A tyrosine stood on one strand of the binding site, between an open sheet edge and a loop rich in acidic residues. It belonged to the target, a DUF3090 domain-containing protein from Micrococcaceae, for which a 63-residue minibinder was designed. All structures and outcomes described here are computed predictions, plausible but untested by experiment.

Target sequence: MSTRVHEFSWPDRVVVGVIGDPGSRAFYLQVRAAKQLVTLALEKQQSAALAEKIDEVLDQLGAVEGNPFSVPAGTPLELVDNDPLEPVEVQFRIGAISLGWDATTSQIVIELYPLGEDDDEDVPADADEMLLVRVPVGTARAFAKRTREIVAAGRPMCPMCGYPMDPEGHVCTPPED

Starting binder: MTEKEKFKKKLKKALRIVLKNAKKRKKENPGYEPLSALYVSSKFSKYAYLYWLDKEEIEEILK

Structure prediction before any mutation:
């Protein structure tokens, strides 16, 4: 039986978002290309781990002499996606993640699998389906930043600057060009 | 078998499947480089190990 691959080589949107109140938030990953939309369920810890590793990988790639992959040192704030999640219809819950790199296209390659989504079931001999998402380096920075903000907060995000808004107040600092 | 041992068994099996697919990806695209892999089962929250394998560990598993 072959694995069904949901493949997004140049997605229009890659985001982690939350639904629900603080303390009971449900996390989702959404990926869109034109009319194709896939939503996966994941945990806060998985979201944080993914964002952190993406930035580590990007830092290592950008540290290569001459920066041949044009990895941005900072986050291109114009790429940060602060829009609400589109309607959620979960395809599967993420159990495993693989990160790769495609030097030809300067994209981070994220592979997401349902392996181990049920506590009491053995991992099957192969996955029934998976999500493969290719993310250009600038978008990957923006995705990681937004994901960390979602994980850190429980705070709503400022629609003007894209940064989390403190409950005590928010000084909006618009991004530099 | 303890819950921790059950998790480790699931971890190893899941990562072998994931890394097999990464190896296939590299074969199909020579510019592709598998960098890291993570397994976290949300259902084993008391044993949610956020363990990213590095390239050397990936190569060891693929032997």
């Amino acid at each position: 039986m072959s694995t069904r691959v949901h493949e997004f080589s140049w997605p229009d949107r890659v985001v982690v978002g939350v639904i629900g109140d603080p303390g009971s938030r449900a996390f989702y990953l959404q990926v869109r290309a034109a009319k194709q939309l896939v939503t996966l369920a994941l945990e806060k810890q998985q979201s944080a781990a993914l964002a952190e590793k993406i930035d580590e990988v990007l830092d290592q790639l950008g540290a290569v002499e001459g920066n041949p992959f044009s990895v941005p040192a900072g986050t291109p704030l114009e790429l940060v996606d602060n829009d609400p999640l589109e309607p959620v219809e979960v395809q599967f819950r993420i159990g495993a993640i693989s990160l790769g790199w495609d030097a030809t296209t300067s994209q981070i390659v994220i592979e997401l699998y349902p392996l181990g989504e049920d506590d009491d079931e053995d991992v099957p001999a192969d996955a029934d389906e998976m999500l493969l998402v290719r993310v250009p380096v600038g978008t990957a920075r923006a995705f990681a930043k937004r994901t960390r903000e979602i994980v850190a907060a429980g705070r709503p995000m400022c629609p003007m600057c894209g940064y989390p808004m403190d409950p005590e107040g928010h000084v909006c600092t618009p991004p530099e060009d | 078998m303890t819950e921790k041992e059950k998790f480790k068994k699931k971890l190893k099996k899941a990562l072998r499947i994931v890394l097999k697919n990464a190896k296939k990806r590299k074969k199909e695209n020579p510019g592709y480089e598998p960098l890291s892999a993570l397994y976290v089962s949300s259902k084993f929250s008391k044993y949610a190990y956020l363990y990213w394998l590095d390239k050397e560990e990936i190569e060891e598993i693929l032997k």

At the outset, the binder's first strand paired with the target's edge strand, Gly95 to Trp101. Its helix lay across the target's tyrosine, Tyr113, and the acidic loop, while its second strand met a target helix. Each round was compared with the working design, the best found up to that point.

The first round introduced Ile17→Ser and Tyr32→Asn, and the binder was predicted to be weaker. In the helix, Ile17 had rested against target Leu115, Ala125 and Asp126; in the first strand, Tyr32 had covered target Gly100 and Val109. Both smaller, polar replacements only grazed the target, suggesting a loss of buried surface.

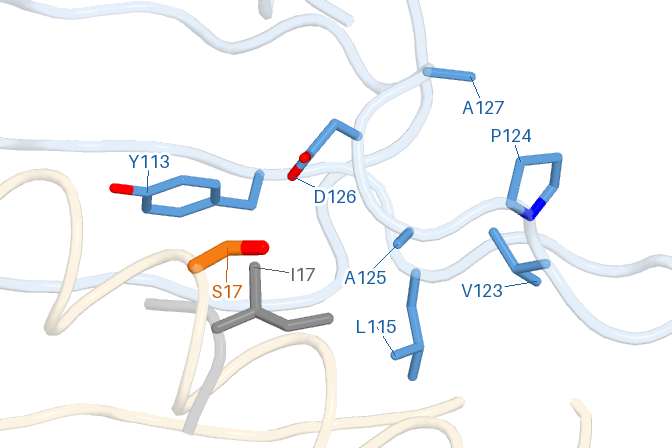
Ile17→Ser near target Tyr113, Leu115 and Asp126, with the old side chain gray, the new one orange and target residues blue. Here and below, any dashes link polar atoms that lie close in one sampled model; the text follows the consensus of the predictions, so the two can differ.

Predicted affinity for the Tyr32→Lys and Phe44→Tyr variant fell sharply. Tyr32 had lain over target Gly100 and Val109, and loop residue Phe44 against target Asp119. The variant could not be placed reliably, so its contacts were unknown, although lysine would be a poor substitute for a ring on nonpolar surface.

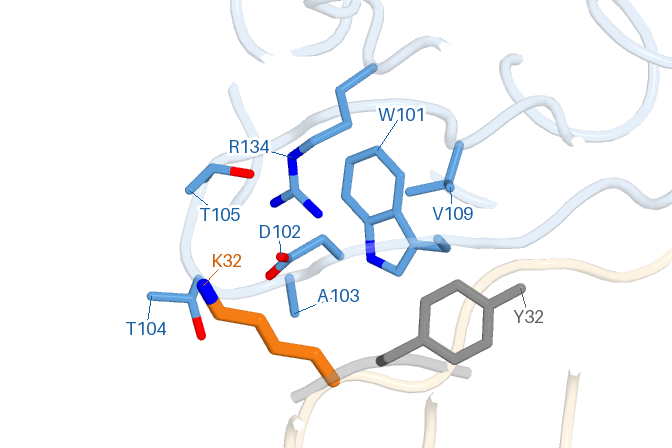
Tyr32→Lys, superimposed on the earlier pose, near target Trp101, Asp102 and Val109.

Set against the working design, Lys13→Trp with Lys43→Val came out even in modelled affinity. On the helix, tryptophan kept the lysine's contact with target Val123, added Leu115 and Ala127, and hydrogen-bonded to the Pro124 backbone. In the binder's loop, valine gave up contact with target Asp118 and Asp119. Gains and losses may have cancelled, and neither substitution was kept.

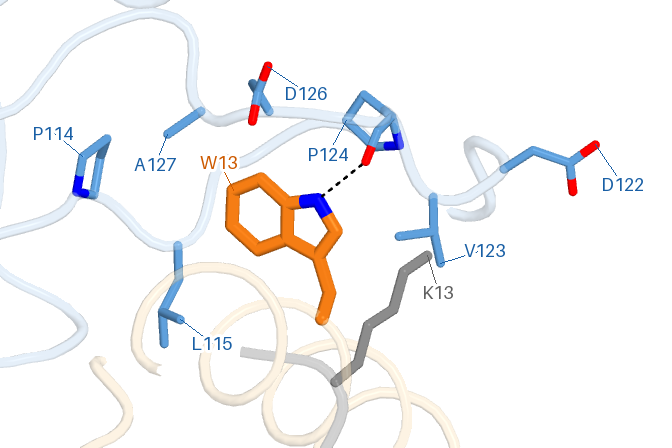
Lys13→Trp beside target Leu115, Val123, Pro124 and Ala127.

As for Arg25→Lys with Lys43→Asp, the binder was expected to bind worse. Helix position 25 retained its salt bridge to target Glu111 but no longer leaned on Leu132. Asp43 lost the lysine's contacts with target Asp118 and Asp119, plausibly because like charges repel.

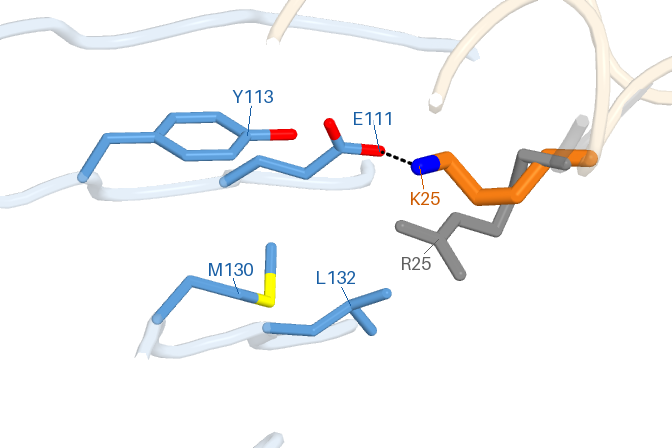
Arg25→Lys beside target Glu111 and Leu132.

The lone substitution Ser36→Gly made a stronger predicted binder, which became the working design. This first-strand position kept its backbone hydrogen bond to target Leu99, and the differences lay elsewhere. Binder Ala37 met target Ser98, and binder Ile17 and Asn21 made new contacts with target Tyr113, though contacts with target Ala49 and Gly116 were lost. Removing the side chain perhaps let strand and helix settle differently.

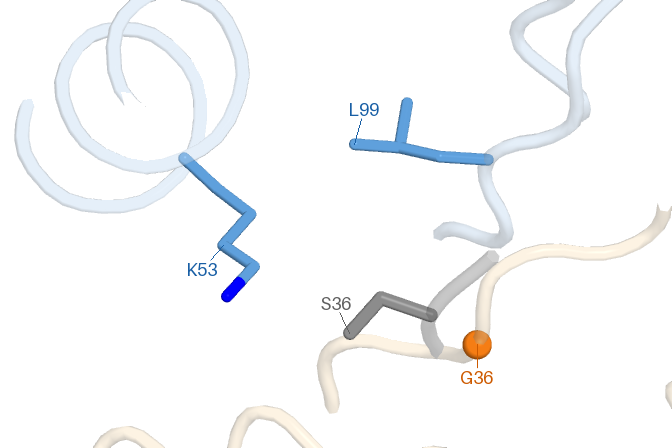
Ser36→Gly near target Lys53 and Leu99.

Computed affinity dropped steeply with Leu35→Gly and Tyr39→Trp, both in the first strand. Glycine preserved the backbone bond to target Leu99 but vacated the patch that leucine had covered, formed by Val57, Leu99, Gly100 and Trp101. Trp39 sat more firmly on target Gly95 and Ala96 than tyrosine had, apparently without compensating.

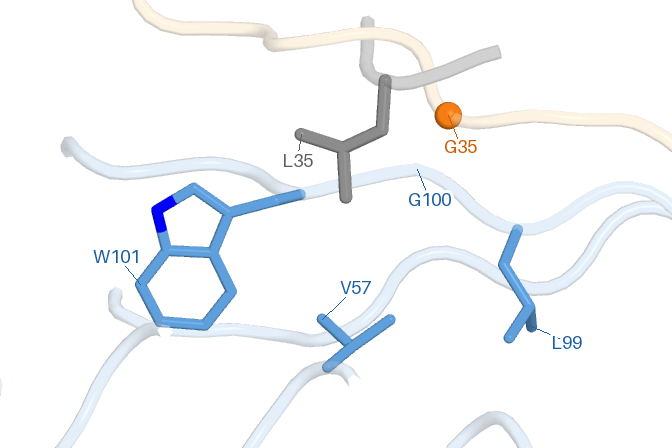
Leu35→Gly among target Val57, Leu99, Gly100 and Trp101.

The variant carrying Ala14→Lys and Glu33→Asp came out behind the working design in predicted affinity. Strand position 33 kept its backbone bond to target Trp101. On the helix, alanine's contact with target Leu115 gave way to a hydrogen bond from lysine to the Glu121 backbone, and the binder shifted. The long side chain may not have fitted where a methyl group had.

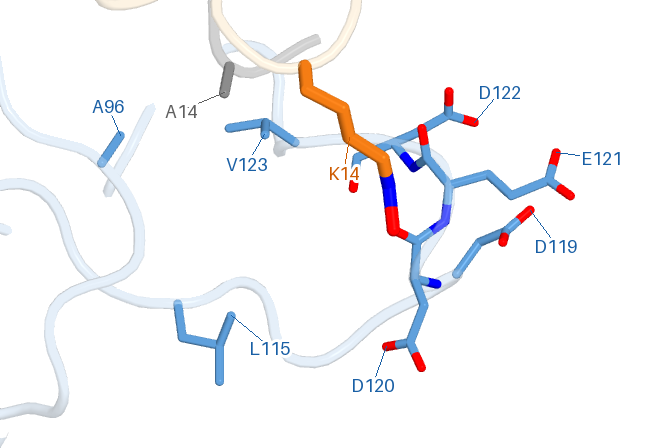
Ala14→Lys near target Leu115 and Glu121.

With Asn21→His and Leu38→Ile, the binder was modelled as binding better, and both were carried forward. On the helix, asparagine had hydrogen-bonded to target Tyr113; histidine lay against that ring, reached Thr3 and bonded to Asp126, combining a flat surface with polar nitrogens. In the strand, Ile38 kept leucine's contacts with target Ala49 and Ile97 and added Leu50. Either substitution could have supplied the gain.

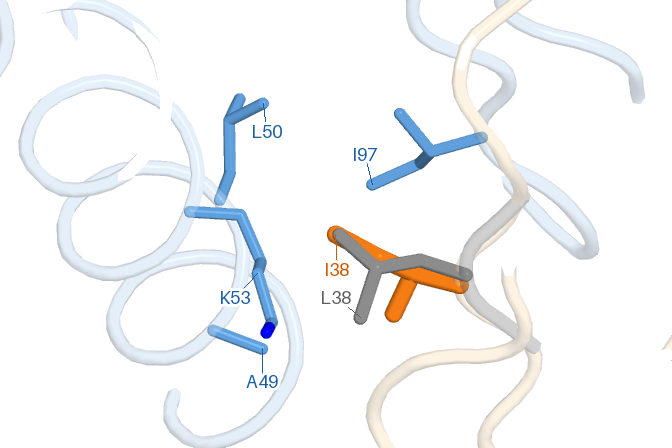
Leu38→Ile among target Ala49, Leu50, Lys53 and Ile97.

Swapping in His21→Tyr and Tyr32→Met left a far weaker predicted binder. Tyr21 retained histidine's partners and even added a hydrogen bond to target Thr3. Met32 held target Val109 but not Gly100, and binder Ile38 lost its side-chain contact with target Ile97. Losing the flat ring at position 32 may have mattered, but these modest differences did not explain so large a fall.

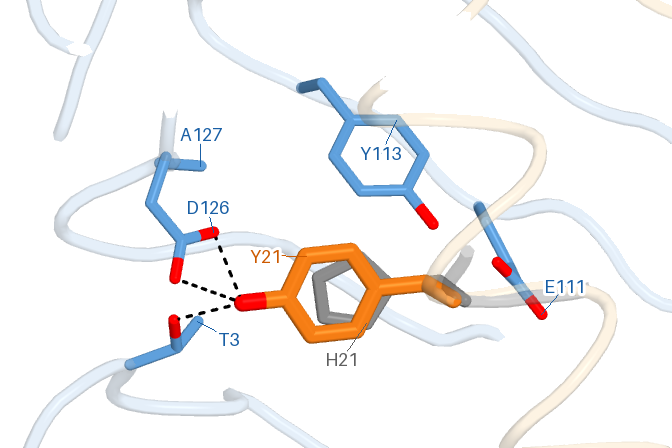
His21→Tyr beside target Thr3, Tyr113 and Asp126.

Predicted affinity went down in the round combining His21→Asn and Leu35→Phe. Asparagine recovered its hydrogen bond to target Tyr113 but lost histidine's reach to Thr3 and Asp126. Phenylalanine covered much the same patch as leucine, apart from target Leu99. The result was consistent with a preference for histidine at position 21, without isolating it.

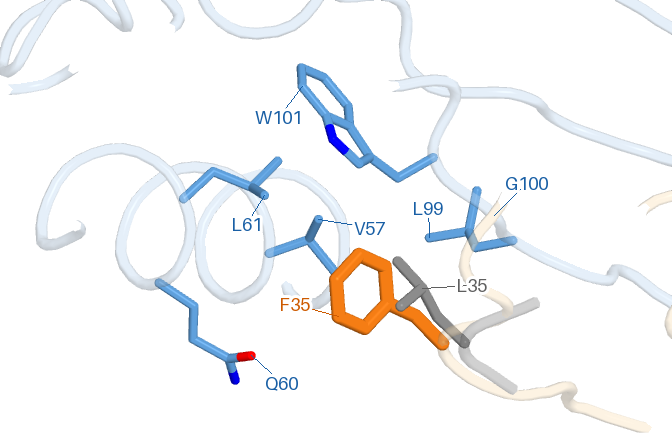
Leu35→Phe near target Val57, Leu99 and Trp101.

Against the working design, Arg25→Lys with Ser42→Asn came out behind in computed affinity. Lysine only brushed target Glu111 and Leu132, and the salt bridge disappeared, perhaps for want of arginine's longer, broader tip. Loop position 42 stayed against target Glu43 but lost a backbone hydrogen bond to Glu117.

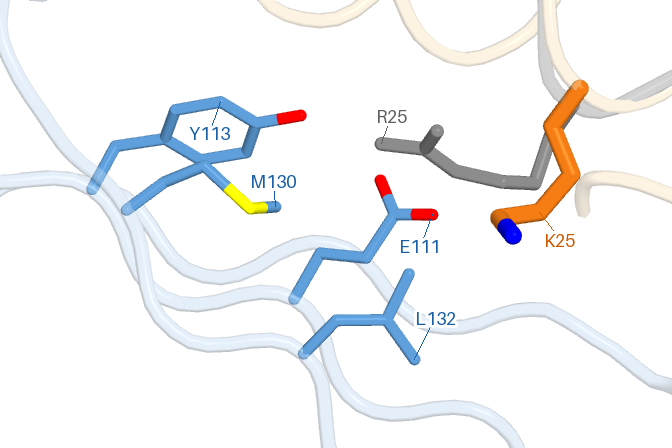
Arg25→Lys near target Glu111, Tyr113 and Leu132.

As for Trp52→Gln, the binder was predicted to bind worse. From the second strand, the indole had lain against target Lys53 and Leu99, spanning the target's helix and edge strand. Glutamine made only glancing contact with target Gln60. Because this substitution came alone, it suggested a need for broad nonpolar surface here.

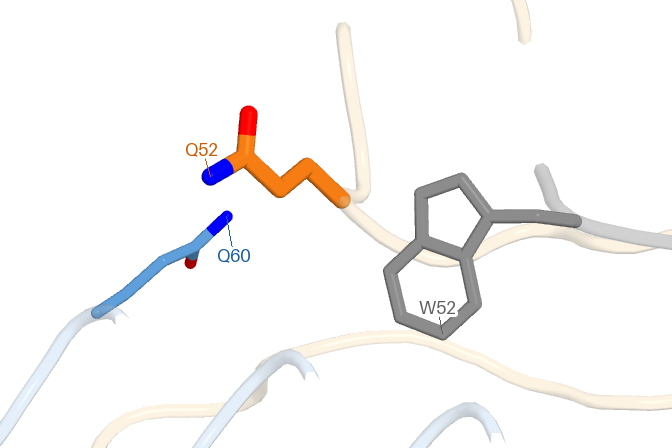
Trp52→Gln near target Gln60, with the old binder superimposed on the new pose.

Introducing Pro34→Leu and Leu35→Lys gave a stronger binder in the model, and the pair entered the working design. Position 34 only skimmed the target before and after. Lys35 kept the backbone bond to target Leu99 and lay on Val57, Gly100 and Trp101, presumably through its methylene chain. The contacts offered no clear explanation, though replacing proline may have allowed a more regular strand.

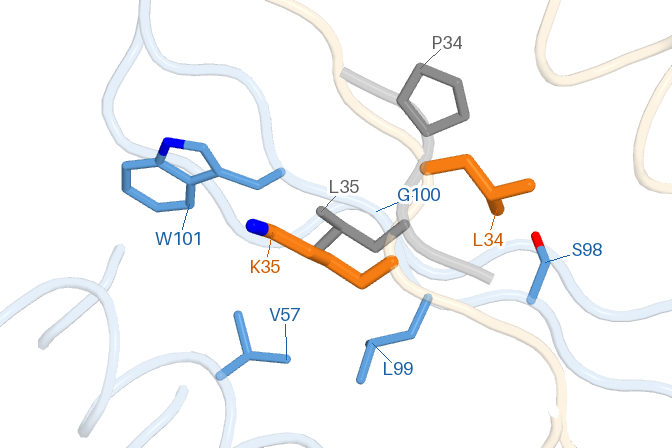
Pro34→Leu and Leu35→Lys beside target Val57 and Ser98 to Trp101.

Expected affinity stayed about the same with Tyr49→Trp and Leu50→Ile in the second strand, and the pair was set aside. Neither aromatic residue at position 49 engaged the target consistently. Ile50 kept leucine's contacts with target Gln45 and Gln46 while losing Ala49, seemingly at little cost.

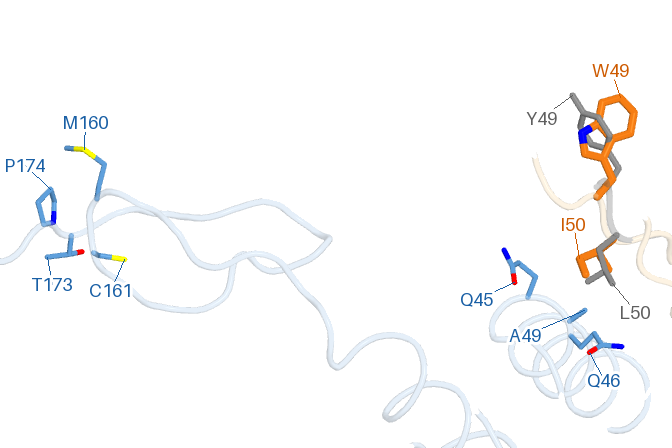
Tyr49→Trp and Leu50→Ile, shown with target Gln45, Gln46 and Ala49.

The Lys13→Ser and Phe44→Leu variant came out level in predicted affinity and was not adopted. By this stage, helix position 13 touched the target's loop only lightly with either side chain, and loop position 44 had no lasting partner. The binder shifted, its Lys20 losing a salt bridge to target Asp126 while its Lys10 gained a bond to the target's Asp119 backbone, possibly a fair exchange.

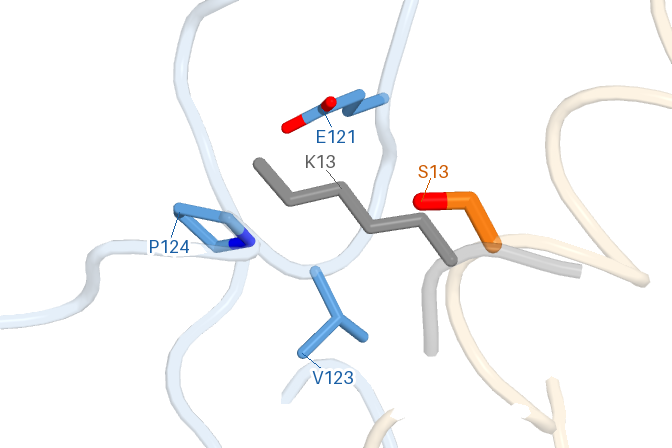
Lys13→Ser near target Glu121, Val123 and Pro124.

With Lys20→Arg and Leu50→Ser, the binder was computed to bind about as well as before, so the working design stood. Arginine preserved the salt bridge to target Asp126 and added a bond to the Ala125 backbone. Serine gave up target Gln46 and Ala49 but hydrogen-bonded to the Gln45 backbone. New polar contacts may have offset the lost packing.

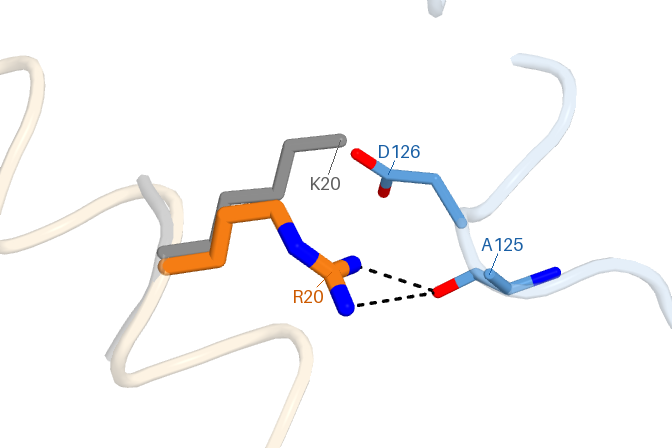
Lys20→Arg beside target Ala125 and Asp126.

Swapping in Lys46→Pro left predicted binding much like that of the working design, which was retained. Neither residue made lasting contact with the target, and the binder's loop appeared to tolerate proline's restricted backbone.

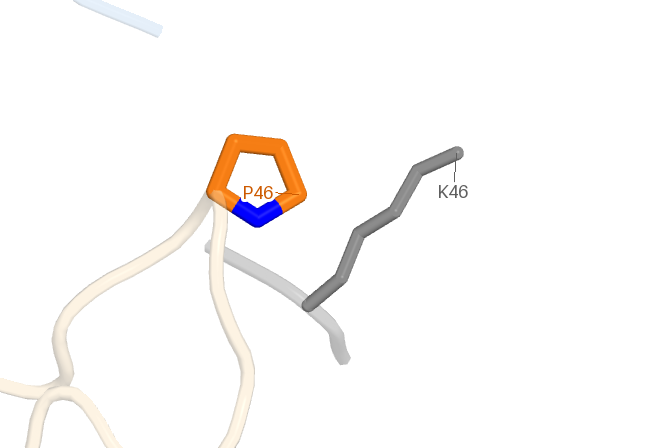
Lys46→Pro, with the old binder superimposed on the new pose and no target residue near enough to draw.

Modelled affinity held steady with Arg25→Tyr and Lys35→Met, and neither was kept. Tyrosine gave up the salt bridge to target Glu111 but stayed on Leu132 and hydrogen-bonded to Glu7 and Arg134, whose positive charge had been close to the binder's arginine. Methionine covered the same patch as lysine, plus target Leu99. The salt bridge thus seemed replaceable when other contacts took over.

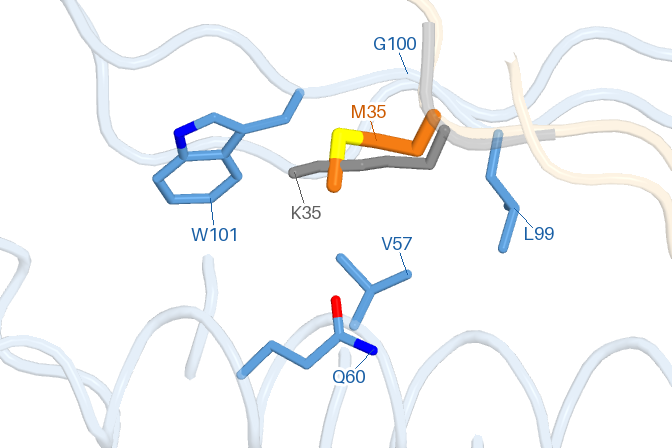
Lys35→Met among target Val57, Leu99, Gly100 and Trp101.

The best design overall carried Asn21→His, Pro34→Leu, Leu35→Lys, Ser36→Gly and Leu38→Ile, and was predicted to bind far better than the starting binder, with a confidently modelled interface.

Final binder: MTEKEKFKKKLKKALRIVLKHAKKRKKENPGYELKGAIYVSSKFSKYAYLYWLDKEEIEEILK

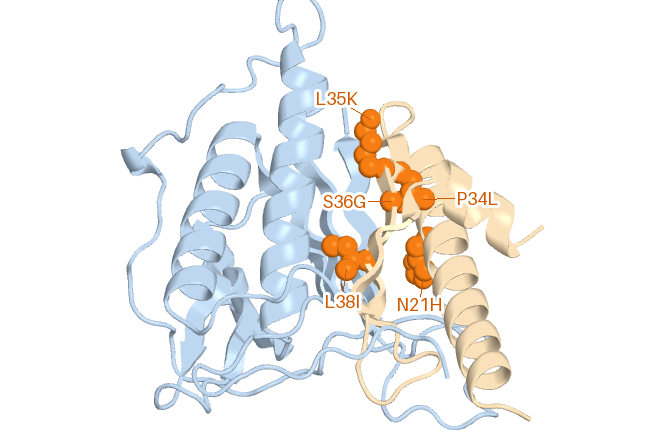
The final complex, with the target pale blue, the binder pale orange and side chains that differ from the start as orange spheres.

The predictions favored a binder that extended the target's sheet, through backbone bonds from positions 31, 33, 35, 36 and 38, and covered the nonpolar surface alongside it. That meant tyrosine at 32 over target Gly100 and Val109, a long aliphatic stretch such as lysine or methionine at 35, glycine at 36, a branched hydrophobe at 38, and tryptophan at 52 against target Lys53 and Leu99. Of these preferences, only those at 36 and 52 were tested alone.

On the binder's helix, the predictions favored a small residue at 14 and a hydrophobic one at 17 against target Leu115, a positive charge at 20 for target Asp126, and histidine at 21 against target Tyr113. Position 25 suited a long, flat-ended side chain, arginine or tyrosine, that reached target Leu132. Binder positions 13, 46, 49 and 50 appeared tolerant. The changes to avoid, most of them seen only in pairs, were lysine at 14 or 25, an acid at 43 facing the acidic loop, and any that stripped packing surface from 17, 32, 35 or 52.